Target, a TIR domain-containing protein from an unclassified Spirulinaceae (possibly just one domain of it): MAKRVFFSFHYQDALDFRASVVRNHWLNNPESQAAGFFEAPAWTATEPQDLARAKQLSDQALAGTSSTCVLIGTQTYQQPQVRYEIMRSIKNGNPVSGIHINSLKGRNGNTKSRGKNPFKYLGIEFSGSGYRAMLWELIDDRWQRYNELDRSFSYICQRVKPEQRGKFLELAALVPVRDWMVNAGYKNLAKWL

Starting binder, a 63-residue minibinder: MNNKYLSHLKGEFARFVRDNFNALLDAFERFLRERGITDLTVEEFMQRFVAFAREAYERYLRQ

A model of the two together, with the target as the first chain:
């Protein structure tokens, strides 16, 4: 069965080959497929029309994927493209997971500092009715509405369970995160994705 | 707005709903809560939301 996974990462982790190590392990199974911006970042522009184009490219690359894997380097948690791809994945219903990849040796032969868990910087709140999800991000130690999906901070979802209604959750409570080296990603990757 | 429950809306009403989506939802959810309406499918919730928004739009047009 072909399985297409979207890999979300800070482009520096593609430039230092860390993202490619994980992708290449995933692709060892010929039925496995990978999506993601390994050759060039989609999000290089700051102008509104260019940013809208970049979001469309992320949306297109996410289409047809069955899960999303965030490859976590040192600065990944801060990257607007990564935050957008996480939130779009959540709205699309993709399972999301994270893998710390800082302990892979990069192009220079060295590991690098562990980045923060990006899922601690993103949140979801469910309305009291349970039909509405409202999105949040943490910037400068303050939670702010996340307005980047379809120019809205909220969307209609299937009614959540009663215990989630009216609750705020950091995405870290919902998204498993592992470490490539500590958790033996080279043999467990397929079980994780 | 990429919402499968609203994709059939057209014209100025669709724009009104898009431009006021969160405010309309806030008011609609308050309306439901005040009346104790709790057992809707998502389809029923959205059908009632559209009717609620239509009434709001008609008031907006009279301004």
């Amino acid at each position: 069965m072909a399985k297409r996974v979207f890999f979300s990462f800070h482009y520096q982790d593609a430039l230092d080959f860390r993202a490619s190590v994980v992708r290449n392990h995933w692709l060892n199974n010929p039925e496995s497929q990978a999506a993601g911006f390994f050759e060039a970042p989609a999000w290089t522009a700051t102008e509104p029309q260019d940013l809208a184009r970049a979001k469309q490219l992320s949306d297109q690359a996410l289409a047809g994927t069955s899960s999303t894997c965030v490859l976590i380097g040192t600065q990944t948690y801060q990257q607007p493209q990564v935050r957008y791809e996480i939130m779009r994945s959540i709205k699309n219903g993709n399972p999301v997971s994270g893998i710390h990849i800082n302990s892979l040796k990069g192009r220079n032969g060295n590991t690098k500092s562990r980045g923060k868990n990006p899922f601690k910087y993103l949140g979801i709140e469910f309305s009291g009715s349970g039909y509405r999800a409202m999105l949040w991000e943490l910037i400068d130690d303050r939670w702010q509405r996340y307005n980047e999906l379809d120019r809205s901070f909220s969307y209609i979802c299937q009614r959540v369970k009663p215990e989630q209604r009216g609750k705020f959750l950091e995405l870290a409570a919902l998204v498993p995160v592992r470490d490539w080296m500590v958790n033996a990603g080279y043999k467990n990757l397929a079980k994780w994705l | 707005m990429n919402n499968k429950y609203l994709s059939h809306l057209k014209g100025e009403f669709a724009r009104f709903v898009r431009d006021n989506f969160n405010a309309l939802l806030d008011a609609f959810e308050r309306f439901l809560r005040e009346r104790g309406i709790t057992d809707l499918t998502v389809e029923e919730f959205m059908q009632r939301f559209v009717a609620f928004a239509r009434e709001a739009y008609e008031r907006y047009l009279r301004q």

The site is mostly loop: one target stretch runs from Ser127 to Arg132 and another from Asp150 to Arg159, with helical Arg88 and Lys91 nearby. It offers basic side chains, serine hydroxyls and the nonpolar surfaces of Tyr131 and Ile156. The binder meets it with its N-terminal loop, two helices and the loop between them. All structures and effects of sequence changes here are inferred by computation, and none is measured. Each mutant is built on, and compared with, the best design so far, the incumbent.

Predicted binding after Asn2His is on par with that of the starting design. In the binder's N-terminal loop, Asn2 hydrogen bonds to and packs against target Asp150, whereas histidine only grazes Asp150 and Lys91. That hydrogen bond seems dispensable, and Asn2 stays.

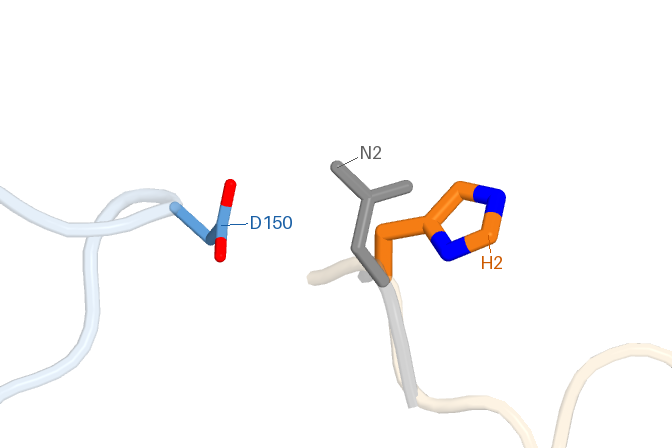
Asn2His beside target Asp150, with the old side chain gray, the new one orange and the target blue. Dashes in these pictures mark polar contacts in a single prediction; some don't hold up in repeat predictions, and the text doesn't count them.

The likely effect of Asp26Ser with Leu40Phe is that binding gets much weaker, with no reliable placement on the target. Serine cannot keep the salt bridge from Asp26, in the first helix, to target Arg132. Leu40, in the connecting loop, hydrogen bonds to target Tyr131 through its backbone, which a bulkier side chain might displace. Either substitution could be responsible.

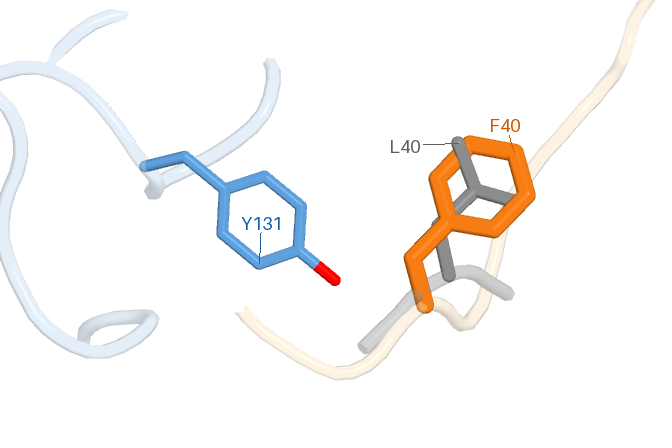
Leu40Phe next to target Tyr131.

Swap in Asn2Met, Glu29Arg and Leu40Lys, and the binder is predicted to end up far weaker, again without a credible pose. Glu29, in the first helix, normally hydrogen bonds to target Ser127 and Ser129 and pairs with Arg132. Reversing its charge is a natural suspect, but this mutant also removes the Asn2 amide and adds a positive charge near Tyr131.

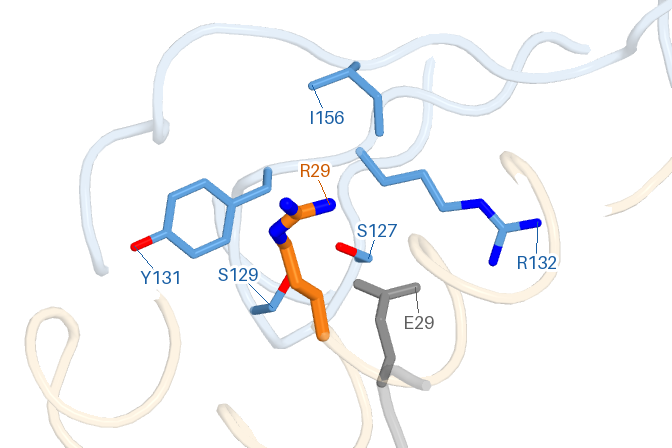
Glu29Arg overlaid on the earlier pose, with target Ser127, Ser129, Tyr131 and Arg132.

If the binder takes on Glu29Arg alone, its engagement will likely be severely impaired. This substitution is enough to leave the complex without a dependable structure. A carboxylate can accept hydrogen bonds from both serines while neutralizing Arg132, and arginine presumably turns that attraction into repulsion.

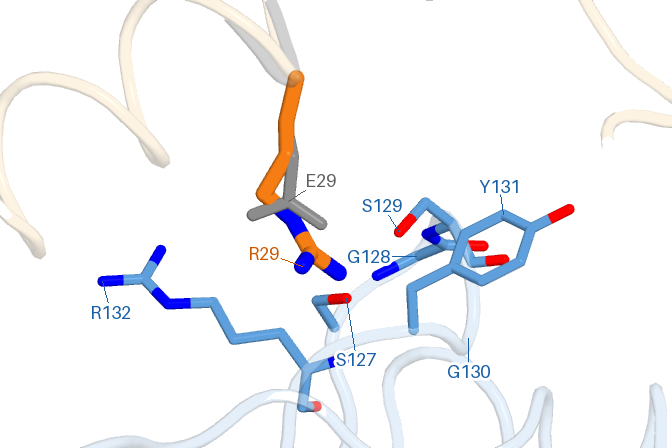
Glu29Arg superimposed on the earlier pose, beside the target loop from Ser127 to Arg132.

With Arg18Glu, Phe21Leu and Asn22Asp, all in the first helix, modelled binding is better than the incumbent's. Arg18 has no steady contact, but Glu18 lies against target Arg151, and binder Asp19 now forms a salt bridge with that arginine. Leu21 rests on target Ser152, where Phe21 rested on Ile156. Asp22 gives up the asparagine's hydrogen bonds to Arg132 and Ser152, keeps one to Ser154, and accepts others from the backbone of Phe153 and Ser154.

Elsewhere, binder Tyr5 and Leu6 gain packing on Cys157 and Ile156 respectively, while Val42 leaves Tyr131 and Met46 leaves Ile156. A better charge match is a plausible explanation, though no substitution can be singled out. All three carry forward.

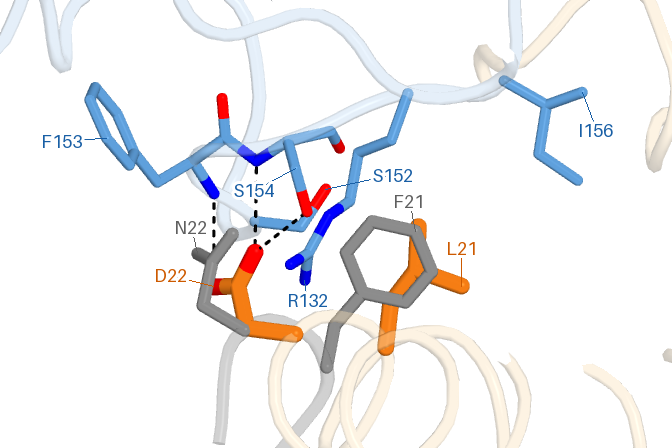
Asn22Asp and Phe21Leu with target Arg132, Ser152, Phe153, Ser154 and Ile156.

Asn2Ser is expected to make binding neither stronger nor weaker. Serine still packs against target Asp150 but loses the hydrogen bond, another sign that this bond contributes little. The incumbent stands.

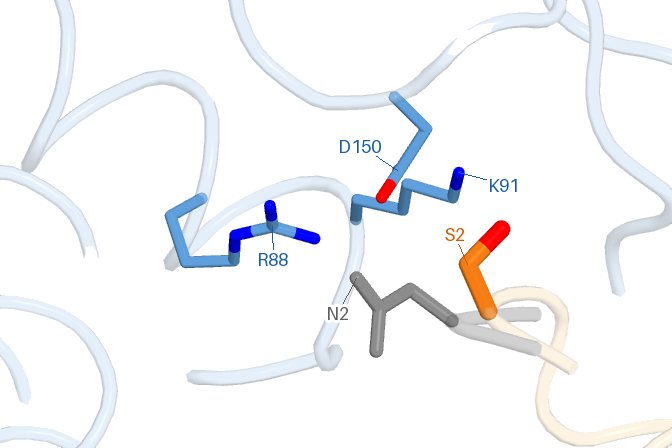
Asn2Ser near target Arg88, Lys91 and Asp150.

Swap in Asn3Asp and the prediction is a stronger binder. In the N-terminal loop, Asn3 only brushes target Tyr155 and Ile156, while aspartate hydrogen bonds to the Ile156 backbone. A carboxylate is a good acceptor for a backbone NH, which may help secure this loop. This mutant becomes the incumbent.

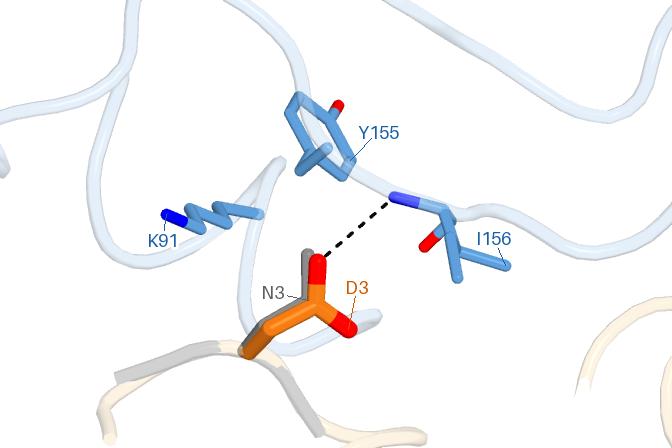
Asn3Asp with target Lys91, Tyr155 and Ile156.

If the binder takes on Asp39Ile, its engagement will likely suffer badly, and no trustworthy pose emerges. Asp39, in the connecting loop, makes only glancing contact with target Tyr131 and Arg159, so its contacts do not explain the size of the loss. A branched, nonpolar residue may distort the loop or forfeit attraction to Arg159.

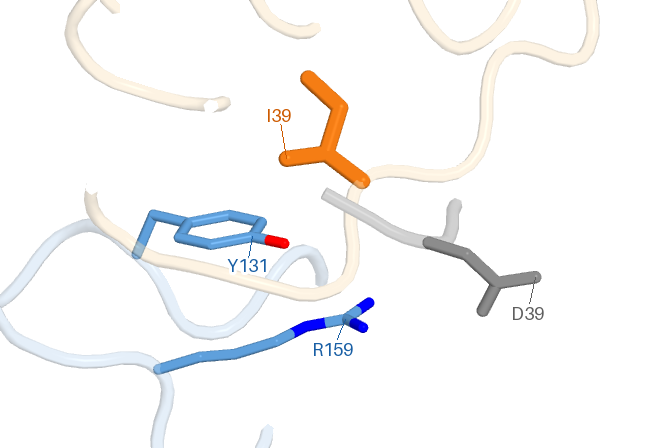
Asp39Ile overlaid on the earlier pose, near target Tyr131 and Arg159.

Computed binding after Arg15Glu with Thr38Asp is better than the incumbent's. Neither original residue touches the target consistently. Now Glu15, in the first helix, forms a salt bridge with target Arg151, and the backbone of Asp38, in the connecting loop, hydrogen bonds to Arg159. Both put acid beside arginine, so either or both may help, and both are kept.

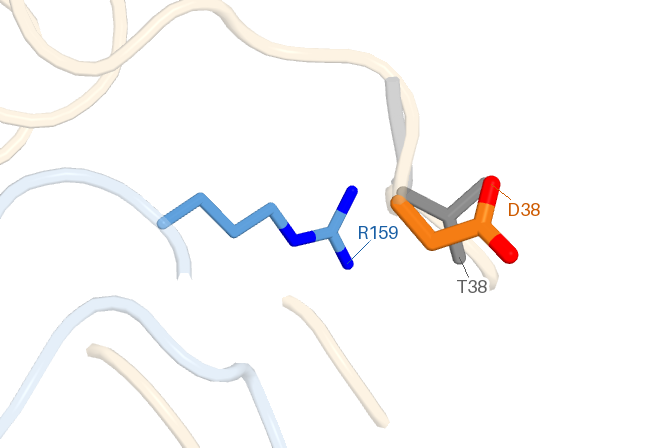
Thr38Asp next to target Arg159.

The likely effect of Glu15Thr, Leu21Phe and Asp38Thr is that binding gets far weaker. The threonines lose the links to target Arg151 and Arg159. Phe21 spreads over Ser152, Ser154 and Ile156, while binder Leu6 and Phe45 come off Ile156 and Tyr5 comes off Cys157. New contacts from Asp39 to Arg159 and Met46 to Ile156 evidently do not compensate. Lost charge and crowding by the ring cannot be told apart here.

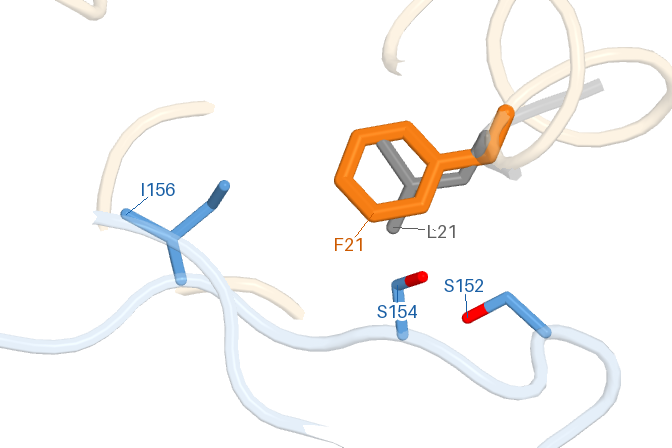
Leu21Phe against target Ser152, Ser154 and Ile156.

Swap in Asp3Leu, Leu6Val and Glu29Asp, and the modelled binder ends up weaker, in a shifted pose. Leu3 trades the hydrogen bond to the Ile156 backbone for a backbone hydrogen bond with target Lys91 and packing on Lys91, Ala133, Leu135 and Tyr155. Val6 hardly reaches Ile156. The shorter Asp29 keeps Ser129 but loses Ser127 and Arg132. Binder Met1 and Lys4 gain backbone hydrogen bonds, while Asn2 leaves Asp150 and Tyr5 leaves Ile156. The new contacts apparently fail to repay the lost ones.

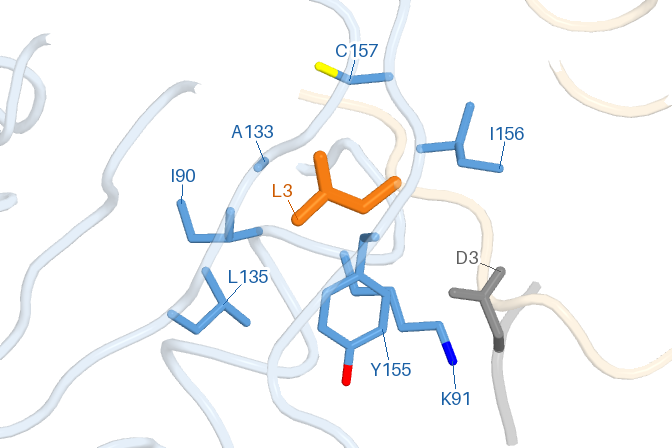
Asp3Leu, with the old binder laid onto the new pose, near target Lys91, Ala133, Leu135, Tyr155 and Ile156.

If the binder takes on Met46Ala, its engagement will likely be enhanced. Met46, in the second helix, has no steady target contact in the incumbent, and alanine just skims Ile156. Binder Asp3 now also packs on Ile156, so removing a long, flexible side chain may let its neighbors settle closer. Ala46 carries forward.

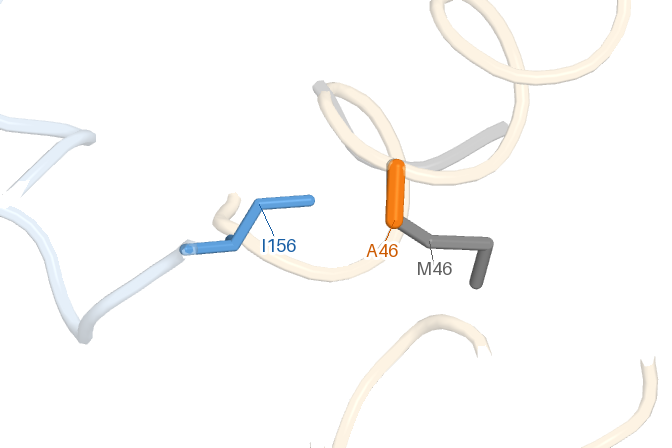
Met46Ala near target Ile156.

Predicted binding after Glu18Gln matches the incumbent's. By now Glu18 both packs on target Arg151 and forms a salt bridge with it. Glutamine keeps the packing and supplies a hydrogen bond, which may suffice with binder Glu15 and Asp19 nearby. Glu18 remains.

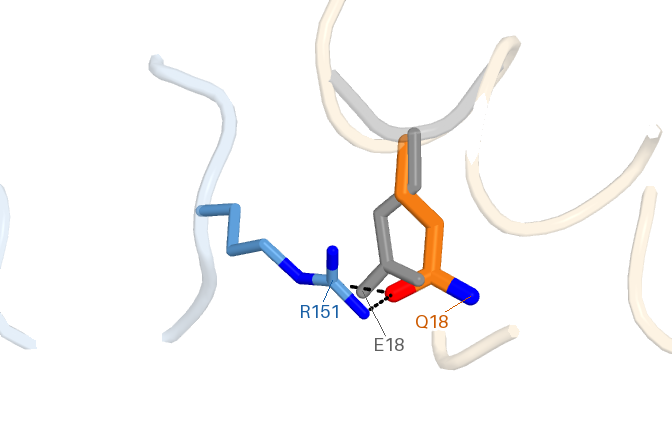
Glu18Gln beside target Arg151.

The likely effect of Tyr5Gly is that binding gets much weaker. From the N-terminal loop, Tyr5 packs on target Ile156 and Cys157 and hydrogen bonds to Gln158, and glycine does none of this. Binder Asn2 and Asp3 lose their hydrogen bonds too, suggesting that the tyrosine anchors the whole loop. New contacts from Met1 to Cys157 and the Asp22 backbone to Arg132 do not rescue it.

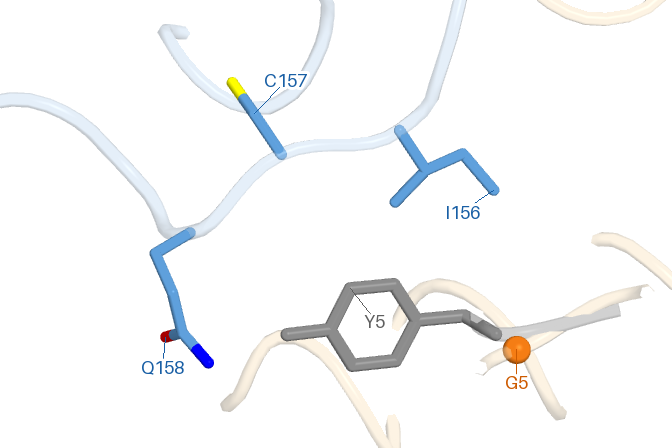
Tyr5Gly with target Ile156, Cys157 and Gln158.

Swap in Asp3Asn and Glu18Asp, and the binder is expected to bind much like the incumbent. Asp18 keeps both the packing and the salt bridge with target Arg151. Asn3 loses the hydrogen bond to the Ile156 backbone, while the backbone of binder Asn2 gains one to Lys91. That might offset the loss, or Asp3 may matter less in this background. Neither substitution is kept.

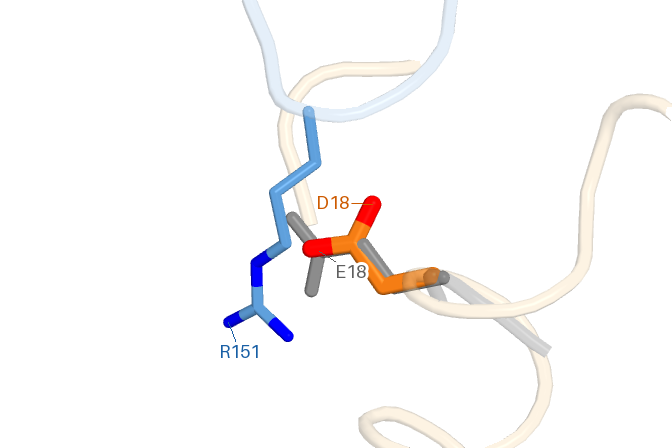
Glu18Asp beside target Arg151.

If the binder takes on Asp19Asn, its engagement will likely be preserved. The salt bridge from the first helix to target Arg151 becomes a hydrogen bond. As at position 18, the neighboring acids probably cover for one missing charge, and the incumbent is unchanged.

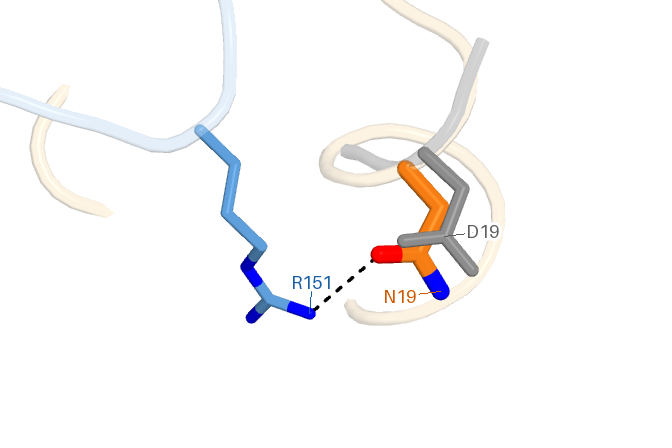
Asp19Asn beside target Arg151.

Modelled binding after Phe45Ile is far worse than the incumbent's, with no convincing pose. Phe45, in the second helix, spans target Tyr131 and Ile156. Isoleucine is also hydrophobic, but it probably lacks the reach and flat face to cover both, and may disturb the binder's own packing.

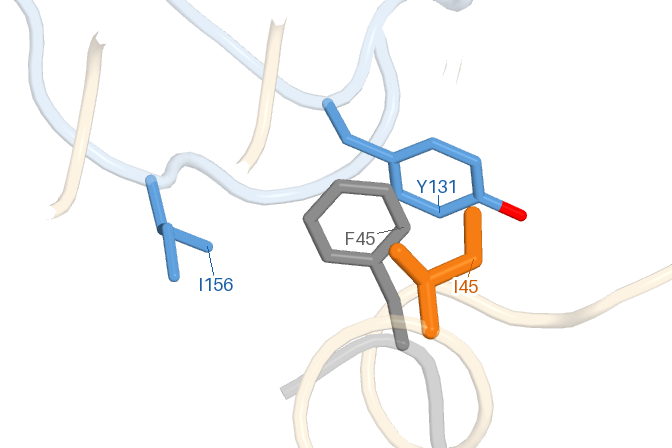
Phe45Ile superimposed on the earlier pose, with target Tyr131 and Ile156.

The best design overall carries Asn3Asp, Arg15Glu, Arg18Glu, Phe21Leu, Asn22Asp, Thr38Asp and Met46Ala. Its interface is confidently modelled, and it is predicted to bind far better than the start.

Final binder: MNDKYLSHLKGEFAEFVEDNLDALLDAFERFLRERGIDDLTVEEFAQRFVAFAREAYERYLRQ

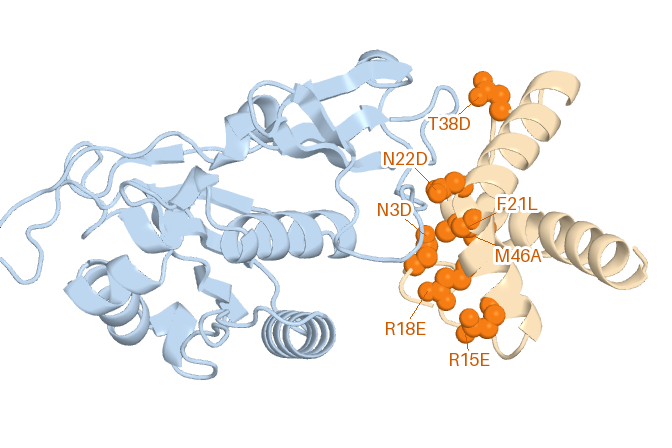
The final complex, with the target pale blue, the binder pale orange and the side chains that differ from the start as orange spheres.

The predictions favor a binder that combines aromatic packing around target Ile156 with acids facing the target's arginines. Single substitutions point most clearly to binder Tyr5 on Ile156, Cys157 and Gln158, Phe45 across Tyr131 and Ile156, Glu29 among Ser127, Ser129 and Arg132, and, for less obvious reasons, Asp39. They also favor a small residue at 46 and, depending on background, aspartate at 3.

Glu15, Glu18 and Asp19 surround target Arg151, and either 18 or 19 can become a neutral amide at little predicted cost. Leu21, Asp22 and Asp38 belong to favored combinations but are never tested alone. Leu6 and Leu25 add packing on Ile156, Asp26 pairs with Arg132, and position 2 tolerates histidine or serine. The predictions argue against a positive charge at 29, isoleucine at 39, loss of the ring at 5 or 45, and restoring Phe21 while removing the acids at 15 and 38.